# Designing a minibinder for a Deinococcus GAF domain protein

The target is a GAF domain-containing protein from Deinococcus, and the sequence used here may be just one domain of it. The site is a mostly helical surface with a hydrophobic middle and charged edges.

Target sequence: MTHNPALARERRVALVRDLGILDTPPEQSFDLVAQGLARVYQVPVAMVTFLDQDRQFIKAVAGTDARHRPLTETFCQHTLSSDSVLVIPDLIEDDRGQHHPLVTGPPHVRFYAGAPILVDGVHVGTLCIFDLMPRTLSPQQVDGLAQLARMVAITVQARRYGPAILLEAPRSTAKQNPDR

Starting design, a helical minibinder of 69 residues: MEADIAFELLGFFLSHVQEVDSMEEFFERFRKAYGDSDEVRAAIEFYRNDPEFREAFEKFKKMLEELER

Predicted starting complex, target first:
Amino acid sequence: MTHNPALARERRVALVRDLGILDTPPEQSFDLVAQGLARVYQVPVAMVTFLDQDRQFIKAVAGTDARHRPLTETFCQHTLSSDSVLVIPDLIEDDRGQHHPLVTGPPHVRFYAGAPILVDGVHVGTLCIFDLMPRTLSPQQVDGLAQLARMVAITVQARRYGPAILLEAPRSTAKQNPDR
Amino acid sequence: MEADIAFELLGFFLSHVQEVDSMEEFFERFRKAYGDSDEVRAAIEFYRNDPEFREAFEKFKKMLEELER
């Protein structure tokens, strides 16, 4: 088993590009996810994002007009090191955020949480929320963000492999896809 | 699937999750809103039979119920 970071990055980038989601127009269904996320967590900004080689593609956002950012200028890059939800309760107290232009300057972001979107165990994106005030999340809120990210991942995967896979396995037995 | 039918289901869920008590009630509302086509039926069956989606749906719904207190 290889632990080569460059190979892991190449596999991730190849998969996210294979999903057919990058640089596609805004879609109401993704916008509803972002809007629902912002409403559920009562935060001013929420995003459904996908992480390309050197940039974040923002497929949907509630609360701002952002569409793209260089990956190194995102908080979401820090989710790539773990499969767990990243919670930064106060960005001015965290090395990953305290010098960021959106923290030190307008709009003075204070809170970040990001749940990895994992397809086949690979980080293709991040479901994230931001606030202008420090926040904590209960364990249930952290788990809820992770579960929503899981539902997004399942949905993105179904969109990619959808009807053909469903039609080819009419009696999904033994949790295998027998060729019929 | 129609490119967006899978995401239509998830977006619809987030818009209606506080109004339904179960995943089956949610699927019924989705079918009524989007029509009873082969594509809608296939999408519903895919998610209904996916244990990970069912677990995630129920855990997310439980989290929402706790936030409403």
């Amino acid at each position: 088993m290889t632990h080569n970071p460059a190979l892991a990055r190449e596999r991730r980038v190849a998969l996210v590009r294979d999903l057919g989601i990058l640089d596609t127009p805004p879609e109401q269904s993704f916008d509803l996810v972002a809007q629902g996320l912002a409403r559920v967590y009562q935060v001013p900004v929420a995003m459904v994002t996908f992480l390309d080689q050197d940039r974040q593609f923002i497929k949907a956002v509630a609360g701002t007009d952002a569409r793209h950012r260089p990956l190194t200028e995102t908080f979401c890059q820090h989710t790539l090191s773990s499969d767990s939800v990243l919670v930064i309760p106060d960005l001015i107290e965290d090395d990953r955020g305290q010098h960021h232009p959106l923290v030190t300057g307008p709009p003075h972001v204070r809170f970040y949480a990001g749940a990895p979107i994992l397809v086949d165990g690979v980080h293709v994106g991040t479901l994230c929320i931001f606030d202008l005030m420090p926040r904590t999340l209960s364990p249930q809120q952290v788990d809820g963000l992770a579960q929503l990210a899981r539902m997004v991942a399942i949905t993105v995967q179904a969109r990619r492999y959808g009807p053909a896979i469903l039609l080819e396995a009419p009696r999904s037995t033994a949790k295998q896809n027998p060729d019929r | 699937m129609e490119a967006d039918i899978a995401f239509e289901l998830l977006g619809f869920f987030l818009s209606h999750v506080q109004e339904v008590d179960s995943m089956e009630e949610f699927f019924e509302r989705f079918r009524k809103a989007y029509g009873d086509s082969d594509e809608v039926r296939a999408a519903i069956e895919f998610y209904r039979n996916d244990p990970e989606f069912r677990e995630a749906f129920e855990k997310f719904k439980k989290m929402l119920e706790e936030l409403e207190r």

All structures and outcomes here come from computation, not from experiments. Each variant is compared with the parent sequence, the best design up to that point.

## The hydrophobic middle

What happens when L10Y and L14M are made together in the binder's helix 1?

Prediction: The pair is expected to hurt binding badly, and no reliable pose emerges. In the parent sequence, Leu10 rests on the target's Val33, Met151 and Val152, and Leu14 on its Val33 and Leu148. A bulky, polar-tipped tyrosine may not fit there, but this variant cannot separate the swaps.

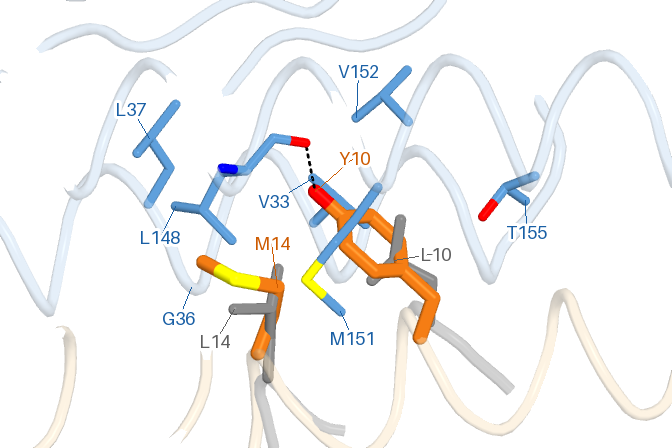
L10Y and L14M near the target's Val33, Leu148 and Met151, with old side chains gray, new ones orange and target residues blue. These views use one predicted model apiece and draw its polar contacts as dashes; the text goes by what most predictions agree on, which may be fewer bonds.

What does A56L do in helix 4?

Prediction: It is expected to hurt. Ala56 sits against the target's Gln147, Arg150 and Met151, whereas leucine touches Gln147 and Leu148. The pose shifts, and despite some new contacts, the binder's Phe13, Phe46 and Tyr47 each lose a hydrophobic partner. A small residue probably lets this helix sit closer.

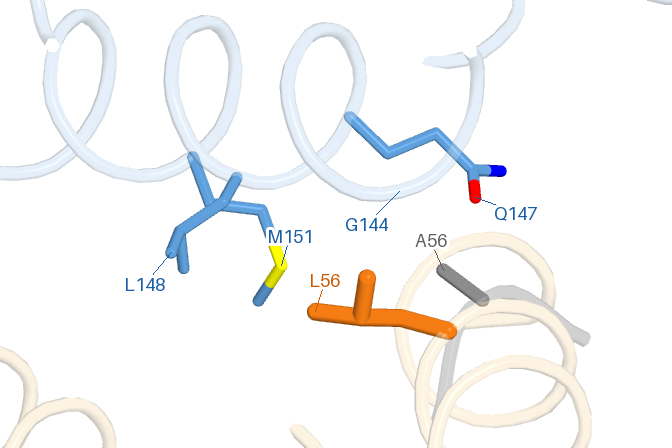
A56L near the target's Gln147, Leu148 and Met151, with the old binder laid onto the new pose.

How does L14M fare alone?

Prediction: This swap is expected to help, and it is carried forward. Methionine keeps leucine's contacts, including a backbone hydrogen bond with the target's Arg39, and also reaches its Leu32 and Gly36. The flexible chain seems to follow this surface better, although the pose shifts and the binder's Asp4 loses a salt bridge. The earlier pair's failure now points to Tyr10.

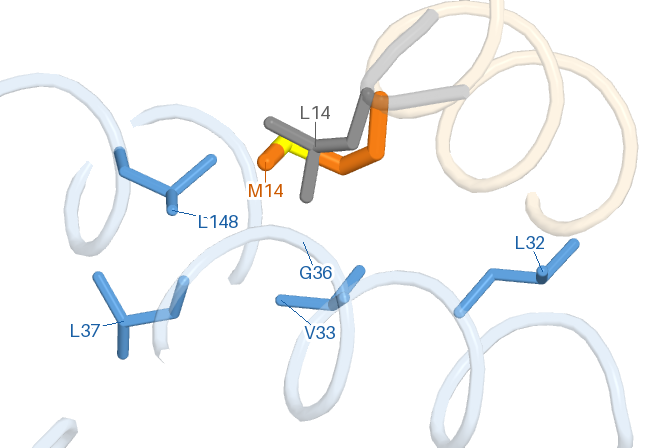
L14M beside the target's Leu32, Val33, Gly36 and Leu148.

What about F7E, near the start of helix 1?

Prediction: The swap is expected to hurt. Phe7 covers the target's Phe30, Thr155, Val156 and Arg159. Glutamate makes a salt bridge with Arg159 and a hydrogen bond with Ser29, but gives up Val156 and approaches the negative Glu27. In this parent, the polar gains apparently fall short of the costs.

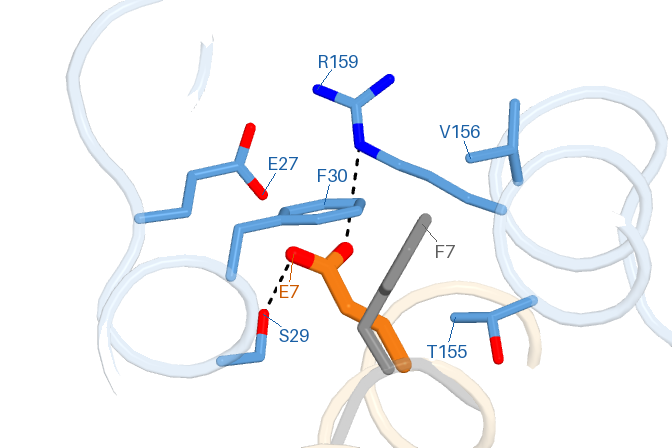
F7E among the target's Glu27, Ser29, Phe30, Val156 and Arg159.

## The edges of the site

Does K59R, in helix 4, make a difference?

Prediction: It is expected to help, and it joins the parent sequence. Lys59 only leans on the target's Gln147. Arginine keeps that contact and adds a salt bridge with Asp143, which plausibly outweighs its nearness to the positive Arg150. Elsewhere, the binder's Met63 reaches the target's Val40, while its Gln18 loses a hydrogen bond.

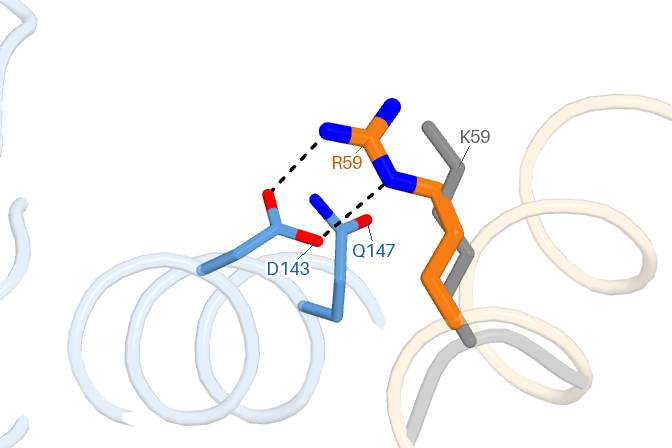
K59R with the target's Asp143 and Gln147.

What follows from combining E55Y and R59T on that helix?

Prediction: Together they are expected to hurt severely, leaving no trustworthy pose. The swaps remove the side chains behind two salt bridges, from Glu55 to the target's Arg150 and from Arg59 to its Asp143. That loss may matter, as may the new shapes, but neither swap can be singled out.

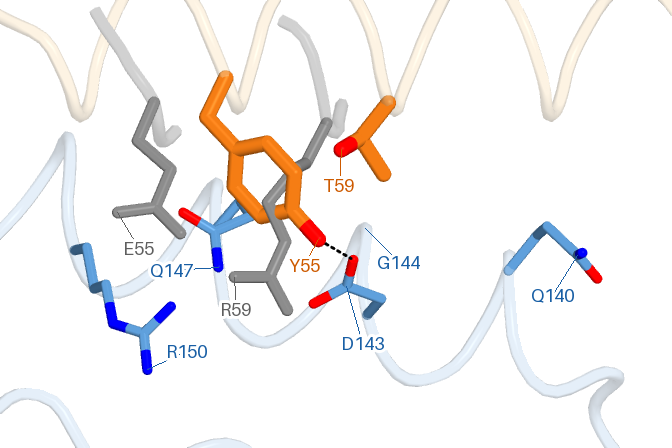
E55Y and R59T near the target's Asp143, Gln147 and Arg150.

What do S15L in helix 1 and D50V in a loop bring?

Prediction: Binding is expected to stay about the same, so neither is kept. Ser15 and Asp50 only graze the target's Leu32 and Ile154, respectively, and the hydrophobic replacements settle against those same residues. Extra packing at these margins seems to add little.

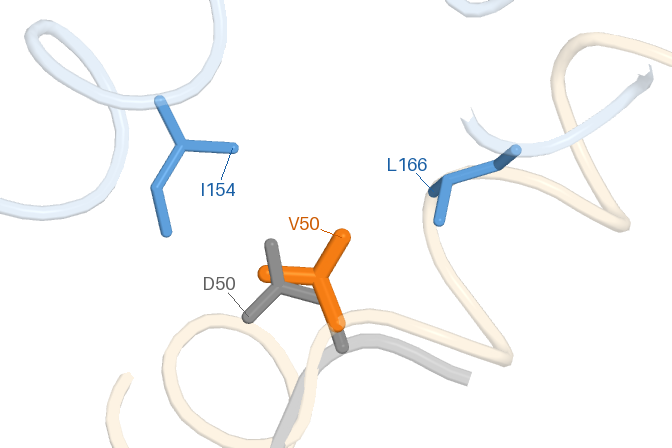
D50V near the target's Ile154 and Leu166.

And E39R with F46L, both in helix 3?

Prediction: No real change is expected. Arg39 in the binder ends the repulsion from the target's Glu168, but loses Glu39's salt bridge with Arg171 and its contact with Ile165. Leu46 keeps only Leu166 of phenylalanine's target partners, dropping Ala158 and Pro163. This edge may be tolerant, or the effects may cancel.

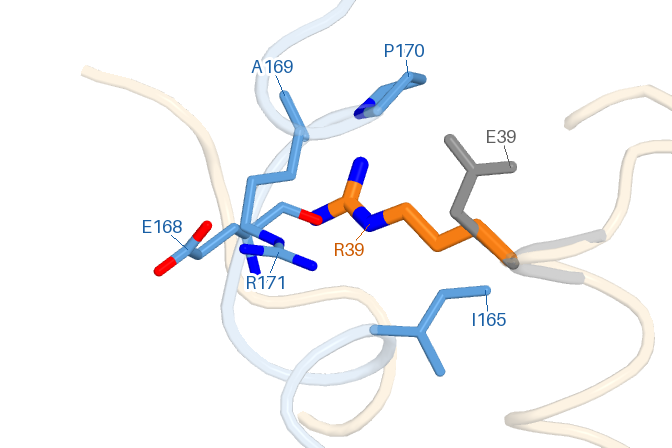
E39R near the target's Ile165, Glu168 and Arg171.

How does the binder respond to D4S, in its N-terminal loop, plus E39W?

Prediction: The pair is expected neither to help nor to hurt. Asp4, which in this parent again forms a salt bridge with the target's Arg159, gives way to a serine that only touches Leu167. Trp39 stays against the target's Ile165 and Glu168, shedding both the repulsion and the Arg171 bridge. Neither bridge appears essential.

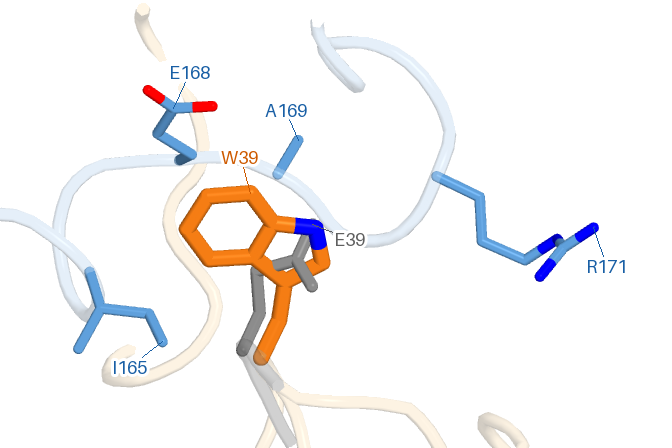
E39W beside the target's Ile165, Glu168 and Arg171.

## Helices 1 and 4 and the N-terminal loop

What does M14W do in helix 1?

Prediction: It is expected to hurt greatly, and the model finds no convincing pose. Met14 lies among the target's Leu32, Val33, Gly36 and Leu148. A space that accepts leucine and favors methionine is probably too tight for a rigid double ring.

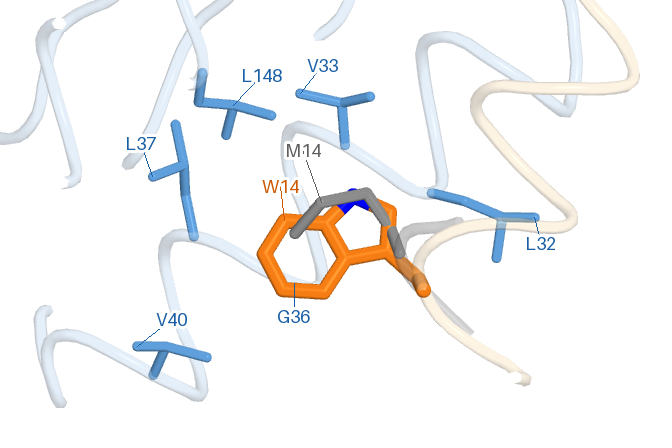
M14W among the target's Leu32, Val33, Gly36 and Leu148.

What if E55D shortens an acidic side chain in helix 4?

Prediction: The expected effect is neutral. Aspartate loses the salt bridge with the target's Arg150 and merely brushes Gln147. Losing that bridge alone is therefore unlikely to explain the result for E55Y with R59T.

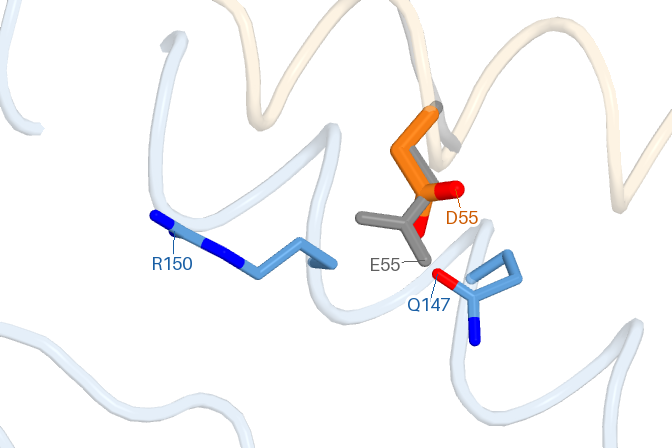
E55D near the target's Gln147 and Arg150.

How do D4N and the helix 2 swap F26L perform together?

Prediction: They are expected to help, and both enter the parent sequence. Asn4 trades the salt bridge with the target's Arg159 for a hydrogen bond to that residue's backbone. Binder position 26 has no lasting target contact before or after, so any effect is presumably indirect. The binder's Val17 also gains the target's Val40, while its Leu10 and Phe13 each lose a contact. The credit cannot be divided between the swaps.

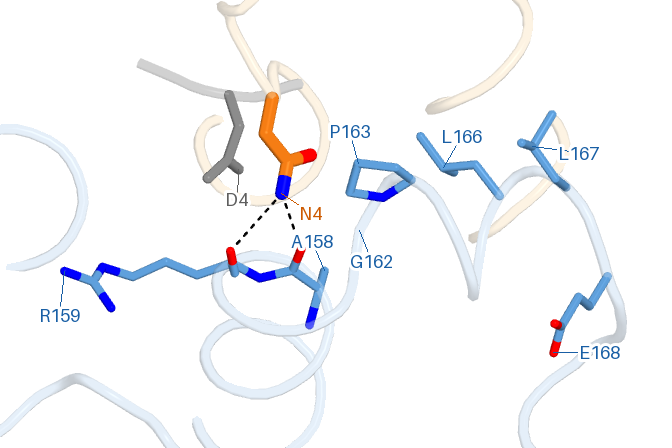
D4N near the target's Arg159 and Leu167.

What does F7E do in this new parent?

Prediction: This time, little change is expected, and Phe7 stays. Glutamate again pairs with the target's Arg159 and sits near Glu27, keeping Phe30 and Thr155 but losing Ser29. Here phenylalanine has no Val156 contact to give up, and the binder's Leu10, Phe13 and Asp50 gain packing, which may compensate. The cost of a swap can depend on its background.

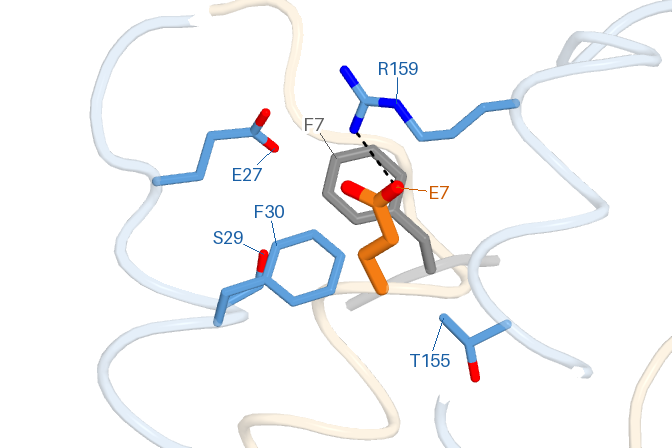
F7E with the target's Glu27, Phe30, Thr155 and Arg159.

What comes of F60L in helix 4?

Prediction: The swap is expected to hurt a great deal. Leucine touches the same target residues as phenylalanine, Gly144, Leu148 and Met151, so the contacts do not explain the drop. Perhaps the broad ring fills the space over the glycine more completely.

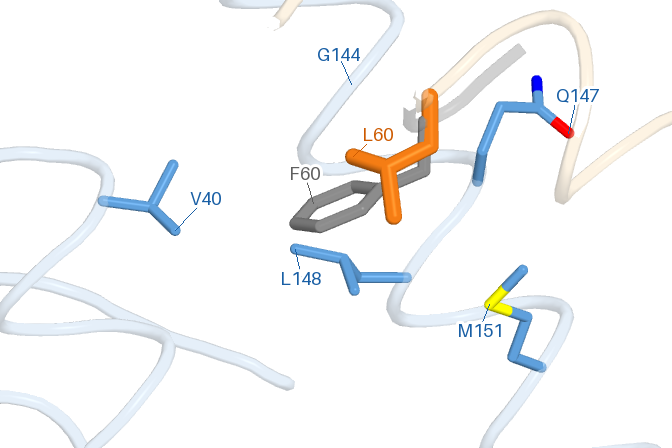
F60L facing the target's Gly144, Leu148 and Met151.

And L67I, near the end of that helix?

Prediction: Expected binding is essentially unchanged, and the swap is not adopted. Isoleucine keeps the target's Gln141 but loses Val40, and the binder's Met14 loses its backbone hydrogen bond with the target's Arg39. These contacts seem dispensable here.

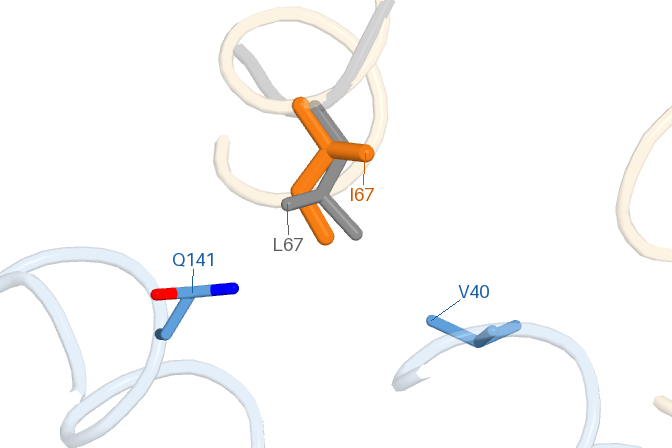
L67I beside the target's Val40 and Gln141.

## The whole interface

The best design carries D4N, L14M, F26L and K59R. Its modelled interface is confident, and it is predicted to bind far better than the starting design.

Final sequence: MEANIAFELLGFFMSHVQEVDSMEELFERFRKAYGDSDEVRAAIEFYRNDPEFREAFERFKKMLEELER

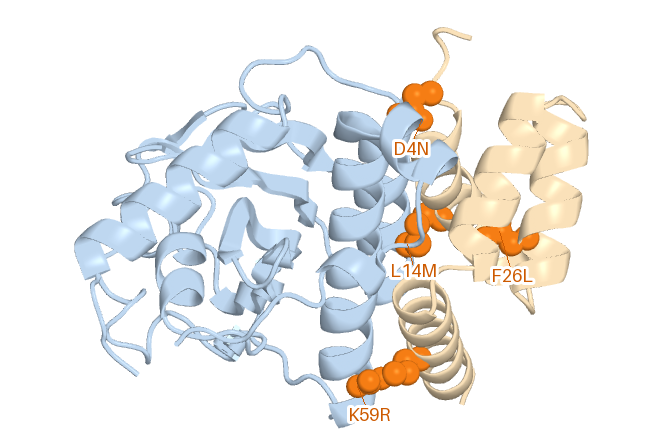
The final complex, with the target pale blue, the binder pale orange and side chains that differ from the start as orange spheres.

What does this target want from a binder? The predictions favor closely fitted hydrophobic side chains from helices 1 and 4 over the target's Val33, Leu148 and Met151: leucine at binder position 10, flexible methionine at 14, small alanine at 56 and phenylalanine at 60. At the edge, they favor Arg59 paired with the target's Asp143. Phe7 is the safer choice over glutamate, and Asn4 and Leu26 are supported only as a pair.

The predictions argue against tryptophan at 14, leucine at 56 or 60, the combination of Tyr55 and Thr59, and probably tyrosine at 10. Binder positions 15, 39, 46, 50 and 67 tolerate the swaps tried, as does 55 with aspartate, but show no predicted gain.